Side-chain replacements in a nanobody directed at an archaeal FeS cluster biogenesis protein

The starting design is a 116-residue nanobody (VHH) modelled against an archaeal FeS cluster biogenesis domain-containing protein, where it lies across several strands, a helix and a loop.

Target sequence: MVKVSAEAIDFIKDLLDKNEKQGYGIRIYLAGMGCSGPQFGMAFQEGAKDGDNTQQEEGFAFYYDDETKELLDESTVDYIETPSGSGLVVNNPNIKSSCGGCSGCH

Starting nanobody: QLQLVESGGGLVQAGGSLRLSCTASGSPFRMGWFRQGPGKEREFVAVIDILLDKTYYVDSVKGRFTISRDNAKNTLYLQMNSLKSEDTAVYYCAAVDNLGPEFSYWGKGTRVTVSS

Predicted starting complex, target first:
């Protein structure tokens, strides 16, 4: 199971409502492998597909396959804001070195 | 998946104006303009978030540059006014088709040269 922050829940619910995606959830998929571990993407998905794991949240669901499920262990879906925009990320609080690692490489 | 084609670059005198265009082949969630000046790292210029209907600008271009989009033509524009020599750069169109913050698709760039 993946954890999800309150900020991410609010953002997802608002995003689905604003874009007329009632009944949709969020698919979490493996986008690649980086030096800090798996990199995940997130996209809209209308309902579960065959073989999906369904993780019900308040007002929507996450969908992901078995391989992704194993890689999401102890990870959290967060909402972040940057100067060039905002979005959803998947972070593992026990192995969070990707962004902070560059700052700590001095 | 997404292909981005920029146009509209060229040589312009300081104080002048130029409009860049970028045509996308898919359905991006966010599009923007980045630039890379000589010997510098690529920097954010302007972004439009299509899902949130919001725009973002780097401080150095606020009030001079305007980002806009033509939904019917799937075309992104950057109107650049009051151009300065420091705006000289290769301008890249960028896009993303997922819910993350990072841009995954990049055009080849269009050169803008501002002469003093």
């Amino acid at each position: 199971m993946v954890k999800v922050s309150a900020e991410a829940i609010d953002f997802i619910k608002d995003l689905l409502d604003k874009n007329e995606k009632q009944g949709y959830g969020i698919r979490i998929y493996l986008a690649g492998m980086g030096c800090s571990g798996p990199q995940f993407g997130m996209a809209f998905q209308e309902g579960a597909k065959d073989g999906d794991n369904t993780q019900q949240e308040e007002g929507f669901a996450f969908y992901y396959d078995d391989e992704t499920k194993e890689l999401l262990d102890e990870s959290t879906v967060d909402y972040i804001e940057t100067p060039s925009g905002s979005g959803l990320v998947v972070n593992n609080p026990n192995i969070k070195s990707s962004c902070g690692g560059c700052s700590g490489c001095h | 998946q997404l292909q981005l084609v920029e146009s509209g670059g060229g040589l312009v005198q300081a104080g002048g104006s130029l409009r860049l265009s970028c045509t996308a082949s898919g359905s991006p969630f966010r599009m923007g303009w980045f630039r890379q000046g000589p010997g510098k790292e690529r920097e954010f210029v302007a972004v439009i978030d299509i899902l949130l209907d919001k725009t973002y600008y780097v401080d150095s271009v606020k009030g001079r540059f305007t980002i806009s989009r033509d939904n019917a033509k799937n075309t992104l524009y950057l109107q650049m006014n009051s151009l300065k020599s420091e705006d000289t750069a290769v301008y890249y169109c960028a896009a993303v088709d997922n819910l993350g913050p990072e841009f995954s698709y990049w055009g080849k760039g269009t050169r803008v040269t501002v002469s003093s």

All structures and binding effects described here are computed, and none is measured. Residues are numbered sequentially along each chain, without an antibody numbering scheme.

Binder L99 sits among target L15, I26, M42, A43, F44 and L88, forming backbone-to-backbone hydrogen bonds with M42 and L88. Binder L51 and L52 meet the target helix, binder F29 rests on target F44, and binder P101 covers target I80, G87 and V89. The binder's R30, F44 and Y56 engage the target's P83–G85 segment. Each variant is made from, and compared with, the best design so far, called the reference.

(1) L99I replaces the binder leucine lodged in the target's hydrophobic cluster. Owing to L99I, the complex is predicted to weaken. Isoleucine loses contact with target A43 and the backbone bond to target L88, although binder N98 gains a hydrogen bond to target Y29. Branching close to the backbone may hinder main-chain pairing.

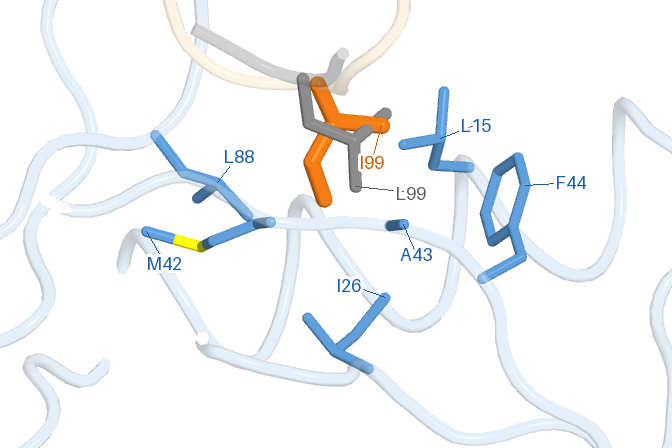
L99I is shown with the old side chain gray, the new one orange, and target L15, I26, M42, A43, F44 and L88 blue. Dashes in these pictures mark polar contacts in a single prediction; the text follows the consensus of the predictions, so the two can differ.

(2) F29Y adds a hydroxyl to the ring resting on target F44. Against the reference, F29Y likely wins on binding, and it is carried forward. Tyrosine keeps that contact and hydrogen-bonds to the same residue's backbone, plausibly outweighing the contacts lost between binder L99 and target F44 and between binder P101 and target G87.

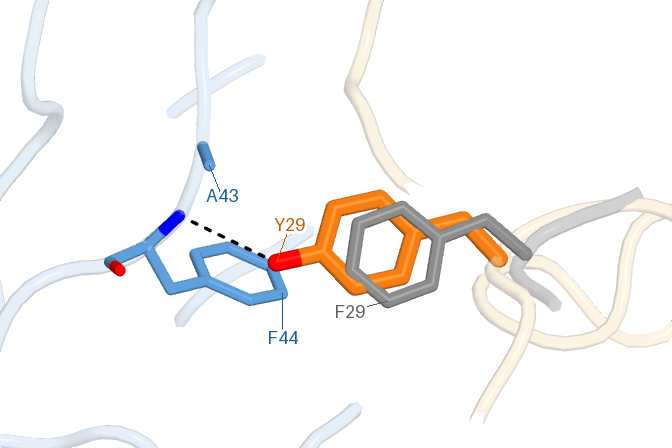
F29Y is shown with target A43 and F44.

(3) N98D puts a charge on a residue that only grazes target Y29 and M42. In short, binding is likely about unchanged, and the reference stands. Aspartate hydrogen-bonds to target Y29 and the M42 backbone and lies against G41 and M42. The cost of desolvating a carboxylate may offset these gains.

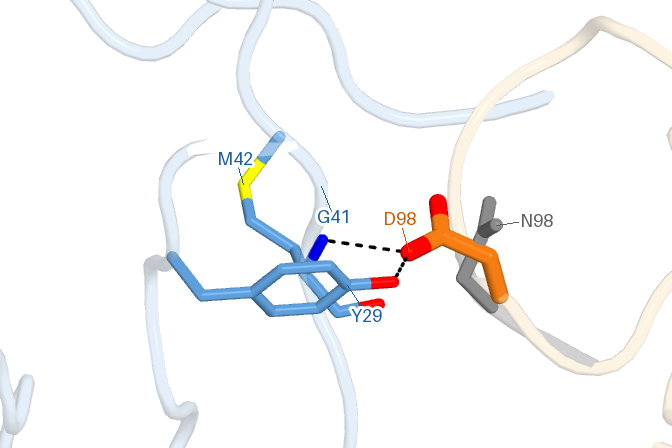
N98D is shown with target Y29, G41 and M42.

(4) V47H enlarges a residue in faint contact with target S84. The variant's predicted affinity is lower than the reference's. Histidine bonds to the target P83 backbone, and binder R30 and P101 reach target S86, but binder Y56 leaves target S84 and G85. The bulkier side chain may disturb how this loop is seated.

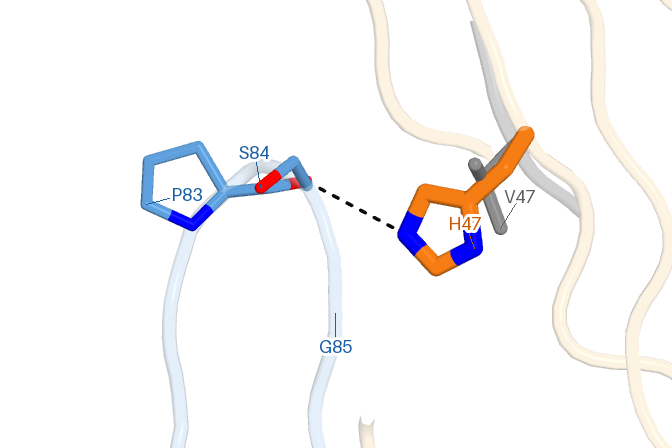
V47H is shown with target P83, S84 and G85.

(5) L51E+G100Y replaces a leucine touching target L15, N19 and F44 and a glycine skimming target G87 and L88. With this pair, the modelled complex weakens greatly. No reliable binding arrangement emerges, so new contacts cannot be assigned. A charge on a largely nonpolar patch could be responsible, but so could the tyrosine's bulk.

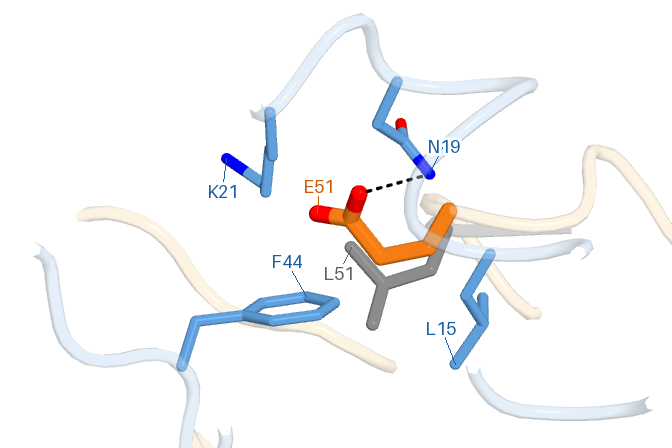
L51E is shown with target L15, N19, K21 and F44.

(6) D97G removes a side chain that scarcely reaches target A43. Against the reference, D97G likely loses heavily on binding. The nanobody can no longer be placed with confidence, which so slight a contact does not explain. Aspartate may support the binder loop's shape, or glycine may make it too flexible.

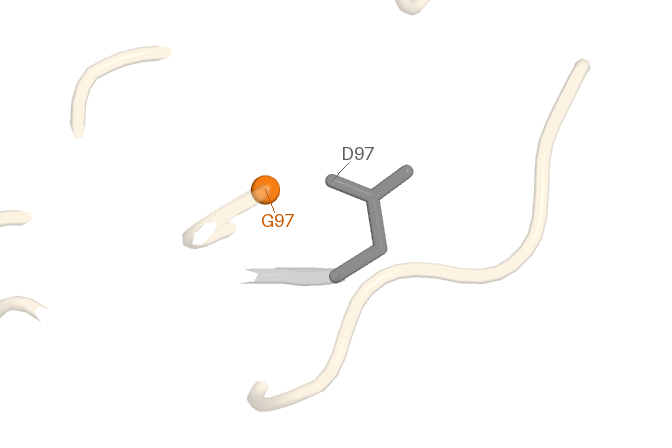
D97G is shown with no target residue near enough to draw.

(7) V96A+G100R changes a valine with no persistent target contact and the glycine beside target G87 and L88. The short version is likely better binding, and both replacements enter the reference. Arginine hydrogen-bonds to target Q39 and the F40 backbone, binder P101 regains target G87, and alanine makes no steady contact. The arginine's reach is a plausible cause, though neither replacement is tested alone.

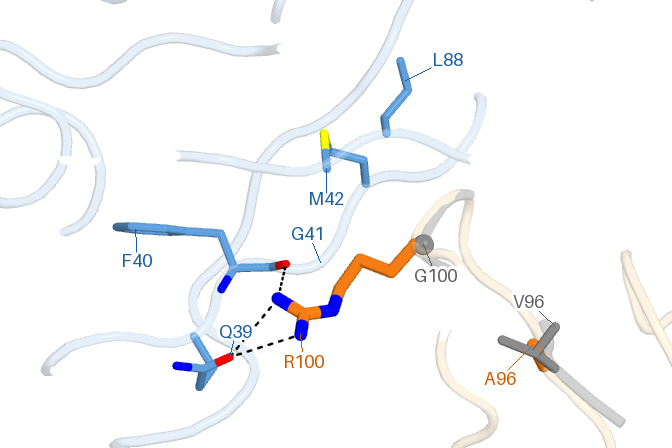
V96A+G100R is shown with target Q39, F40, G41, M42 and L88.

(8) Y29F removes the hydroxyl from the binder tyrosine, which now touches target A43 and F44 and bonds to the latter's backbone. Computed affinity is lower than that of the reference. Phenylalanine retains only the packing against target F44, supporting the inference that the hydroxyl is useful.

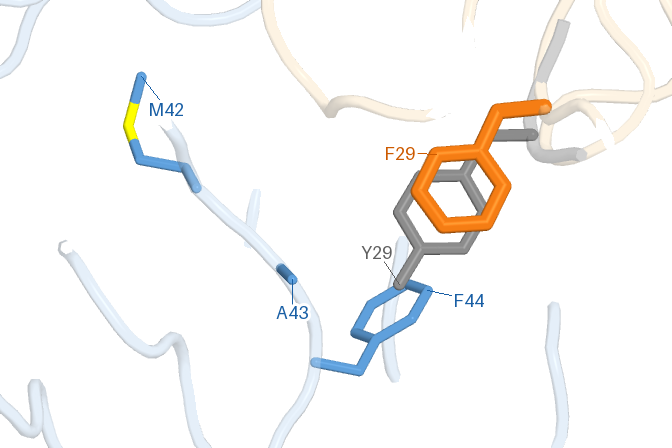
Binder Y29F is shown with target M42, A43 and F44.

(9) N98T replaces the asparagine lying loosely by target Y29, G41 and M42. With N98T, the complex is expected to hold about as before, and the reference is retained. Threonine bonds to the target M42 backbone, perhaps gaining little over a bond to water.

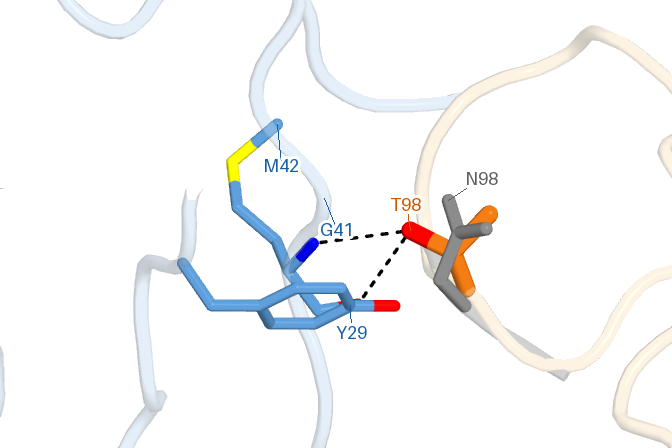
N98T is shown with target Y29, G41 and M42.

(10) N98D replaces that same lightly engaged asparagine, now alongside binder A96 and R100. Against the reference, N98D likely wins on binding, and it is kept. Aspartate bonds to target Y29 and contacts G41, while binder R100 trades its bond to the target F40 backbone for packing against G41. The contrast with variant 3 suggests that context matters, possibly because the nearby arginine balances the new charge.

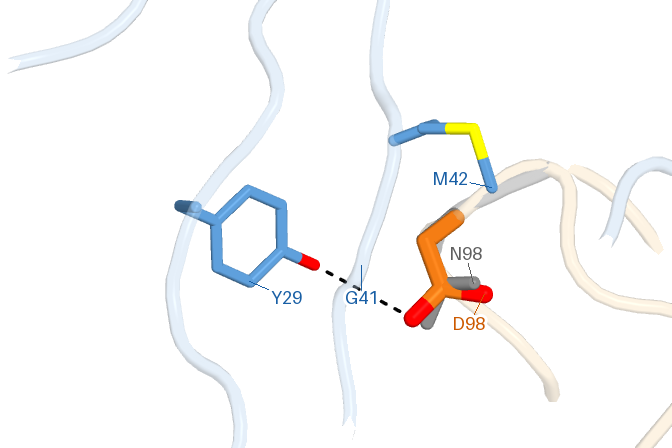
N98D is shown beside target Y29, G41 and M42.

(11) Y29F again alters the binder tyrosine that engages target A43 and F44, this time with binder D98 present. In brief, binding is likely worse. The backbone hydrogen bond and the target A43 contact disappear as before, and renewed contact between binder L99 and target F44 apparently cannot compensate.

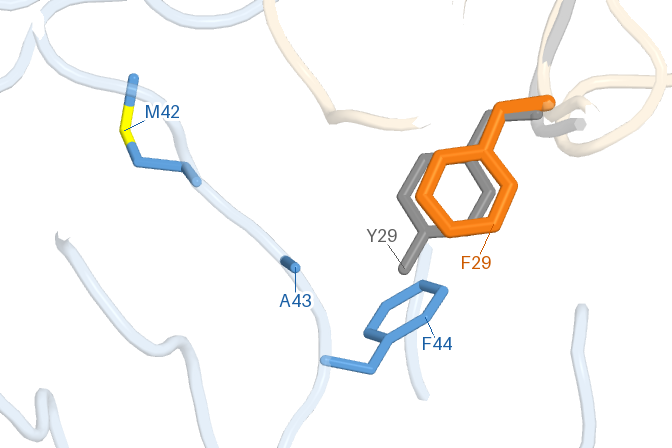
Binder Y29F is shown beside target M42, A43 and F44.

(12) P101H replaces the proline covering target I80, G87 and V89. The variant's predicted affinity is far below the reference's. Histidine touches target I80, T82, S86 and G87 and bonds to T82 and the G85 and L88 backbones. However, it leaves target V89, and binder Y29 loses target A43 and its backbone bond. Accommodating histidine may shift the binder at a cost the added bonds cannot repay.

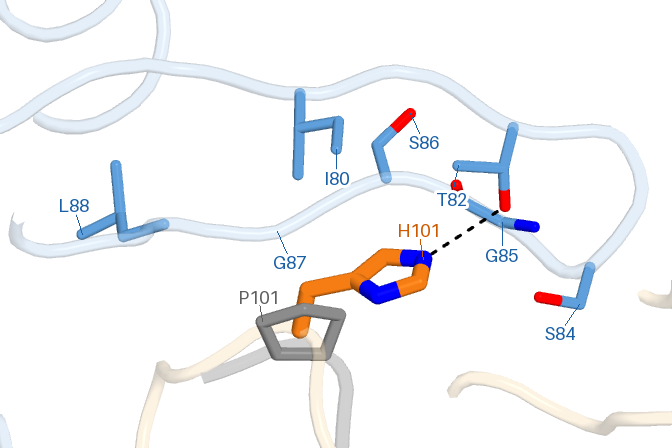
P101H is shown with target I80, T82 and S84 through L88.

(13) R30Y+A96I replaces an arginine now only brushing target S84 and an alanine without steady target contact. Owing to these replacements, the complex is predicted to weaken sharply. Tyrosine bonds to the target S86 backbone, and isoleucine remains unengaged. Despite gains at binder L99 and R100, binder Y29 loses target A43 and binder P101 loses target V89. Added bulk at either position may distort the binding loops.

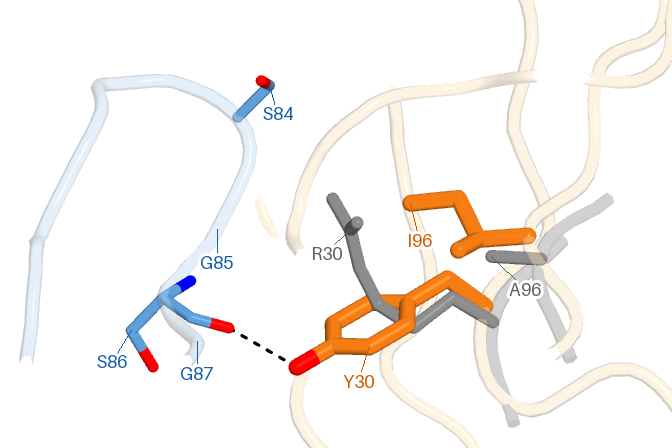
R30Y+A96I is shown with target S84, G85, S86 and G87.

(14) L51I+Y56F alters the leucine against target L15, N19 and F44 and the tyrosine against target S84 and G85. Against the reference, the pair likely loses on binding. Isoleucine keeps the backbone bond to target N19 but no longer packs against it, while phenylalanine preserves the tyrosine's contacts. A poorer fit to the helix is plausible, though the missing hydroxyl may also matter.

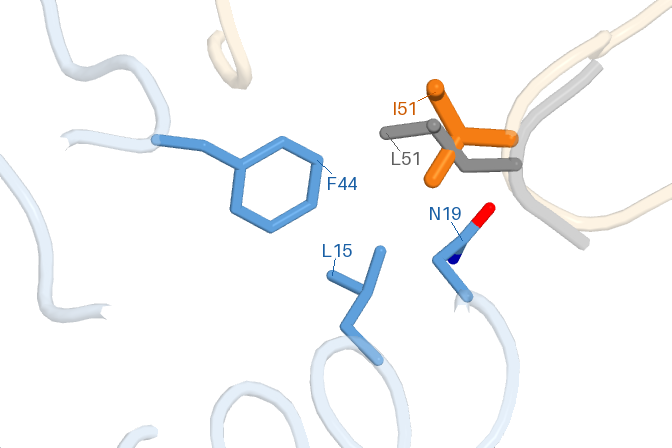
L51I is shown with target L15, N19 and F44.

(15) V47H+R100I changes the valine near target S84 and the arginine lying on target G41. The short version is likely much worse binding. Isoleucine still meets G41, and histidine only skims the target loop. Binder Y29 loses target A43 and its backbone bond, and binder Y56 loses target S84. The latter loss echoes variant 4, but removing the positive charge could also contribute.

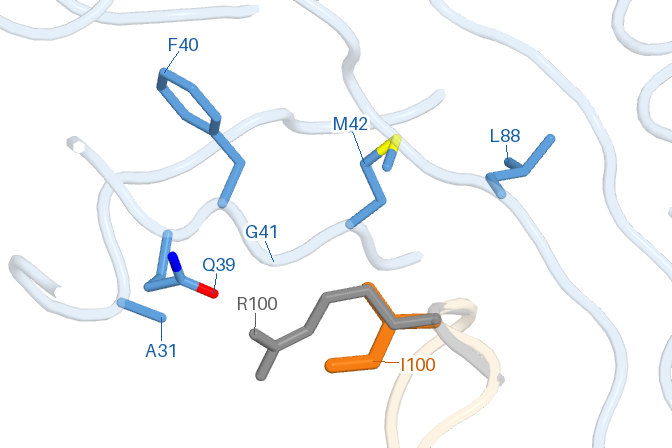
R100I is shown with target A31, Q39 through M42, and L88.

(16) L51G deletes the side chain spanning target L15, N19 and F44. Modelled affinity is far lower than the reference's. Glycine makes only glancing contact with target L15, K18 and N19, and the backbone bond to N19 is gone. Leucine thus appears to anchor the binder on the helix.

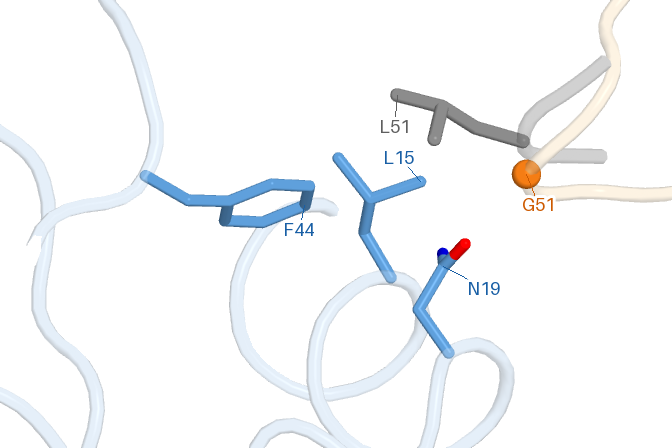
L51G is shown with target L15, N19 and F44.

(17) R100Q exchanges the arginine on target G41 for a shorter, neutral residue. Owing to R100Q, the complex is expected to weaken. Glutamine bonds to the target F40 backbone and contacts M42, so the contacts offer no clear explanation. Loss of the positive charge near binder D98 is one possibility.

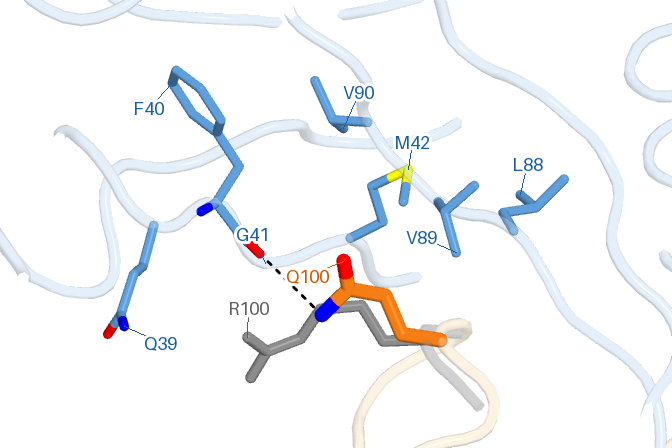
R100Q is shown with target Q39 through M42 and L88 through V90.

The best design overall is variant 10, carrying F29Y+V96A+N98D+G100R. It is predicted to bind far better than the starting design, and its interface is modelled with confidence.

Final nanobody: QLQLVESGGGLVQAGGSLRLSCTASGSPYRMGWFRQGPGKEREFVAVIDILLDKTYYVDSVKGRFTISRDNAKNTLYLQMNSLKSEDTAVYYCAAADDLRPEFSYWGKGTRVTVSS

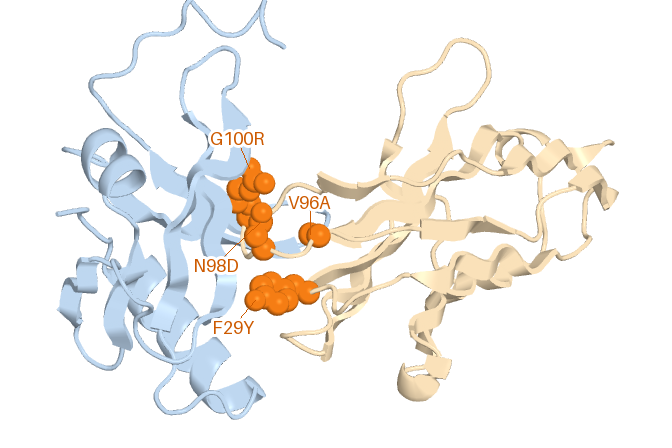
The final complex is shown with the target pale blue, the binder pale orange, and side chains that differ from the start as orange spheres.

For this target, the predictions favor closely fitting nonpolar anchors bordered by polar contacts. Binder L99 fills the cluster of target L15, I26, M42 and L88 while pairing with the backbone, binder L51 holds the helix, and binder P101 covers target I80, G87 and V89. Binder L52, F44 and Y56 complete the packing, although none is varied alone. At binder position 29, tyrosine is preferred to phenylalanine, probably because it both packs against target F44 and bonds to its backbone. Arginine is favored at binder position 100, and aspartate at 98, facing target Y29, helps once A96 and R100 are present.

The predictions disfavor isoleucine at binder position 99, glycine at 51 or 97, and histidine at 47 or 101. They also discourage adding hydrogen bonds at the expense of established packing.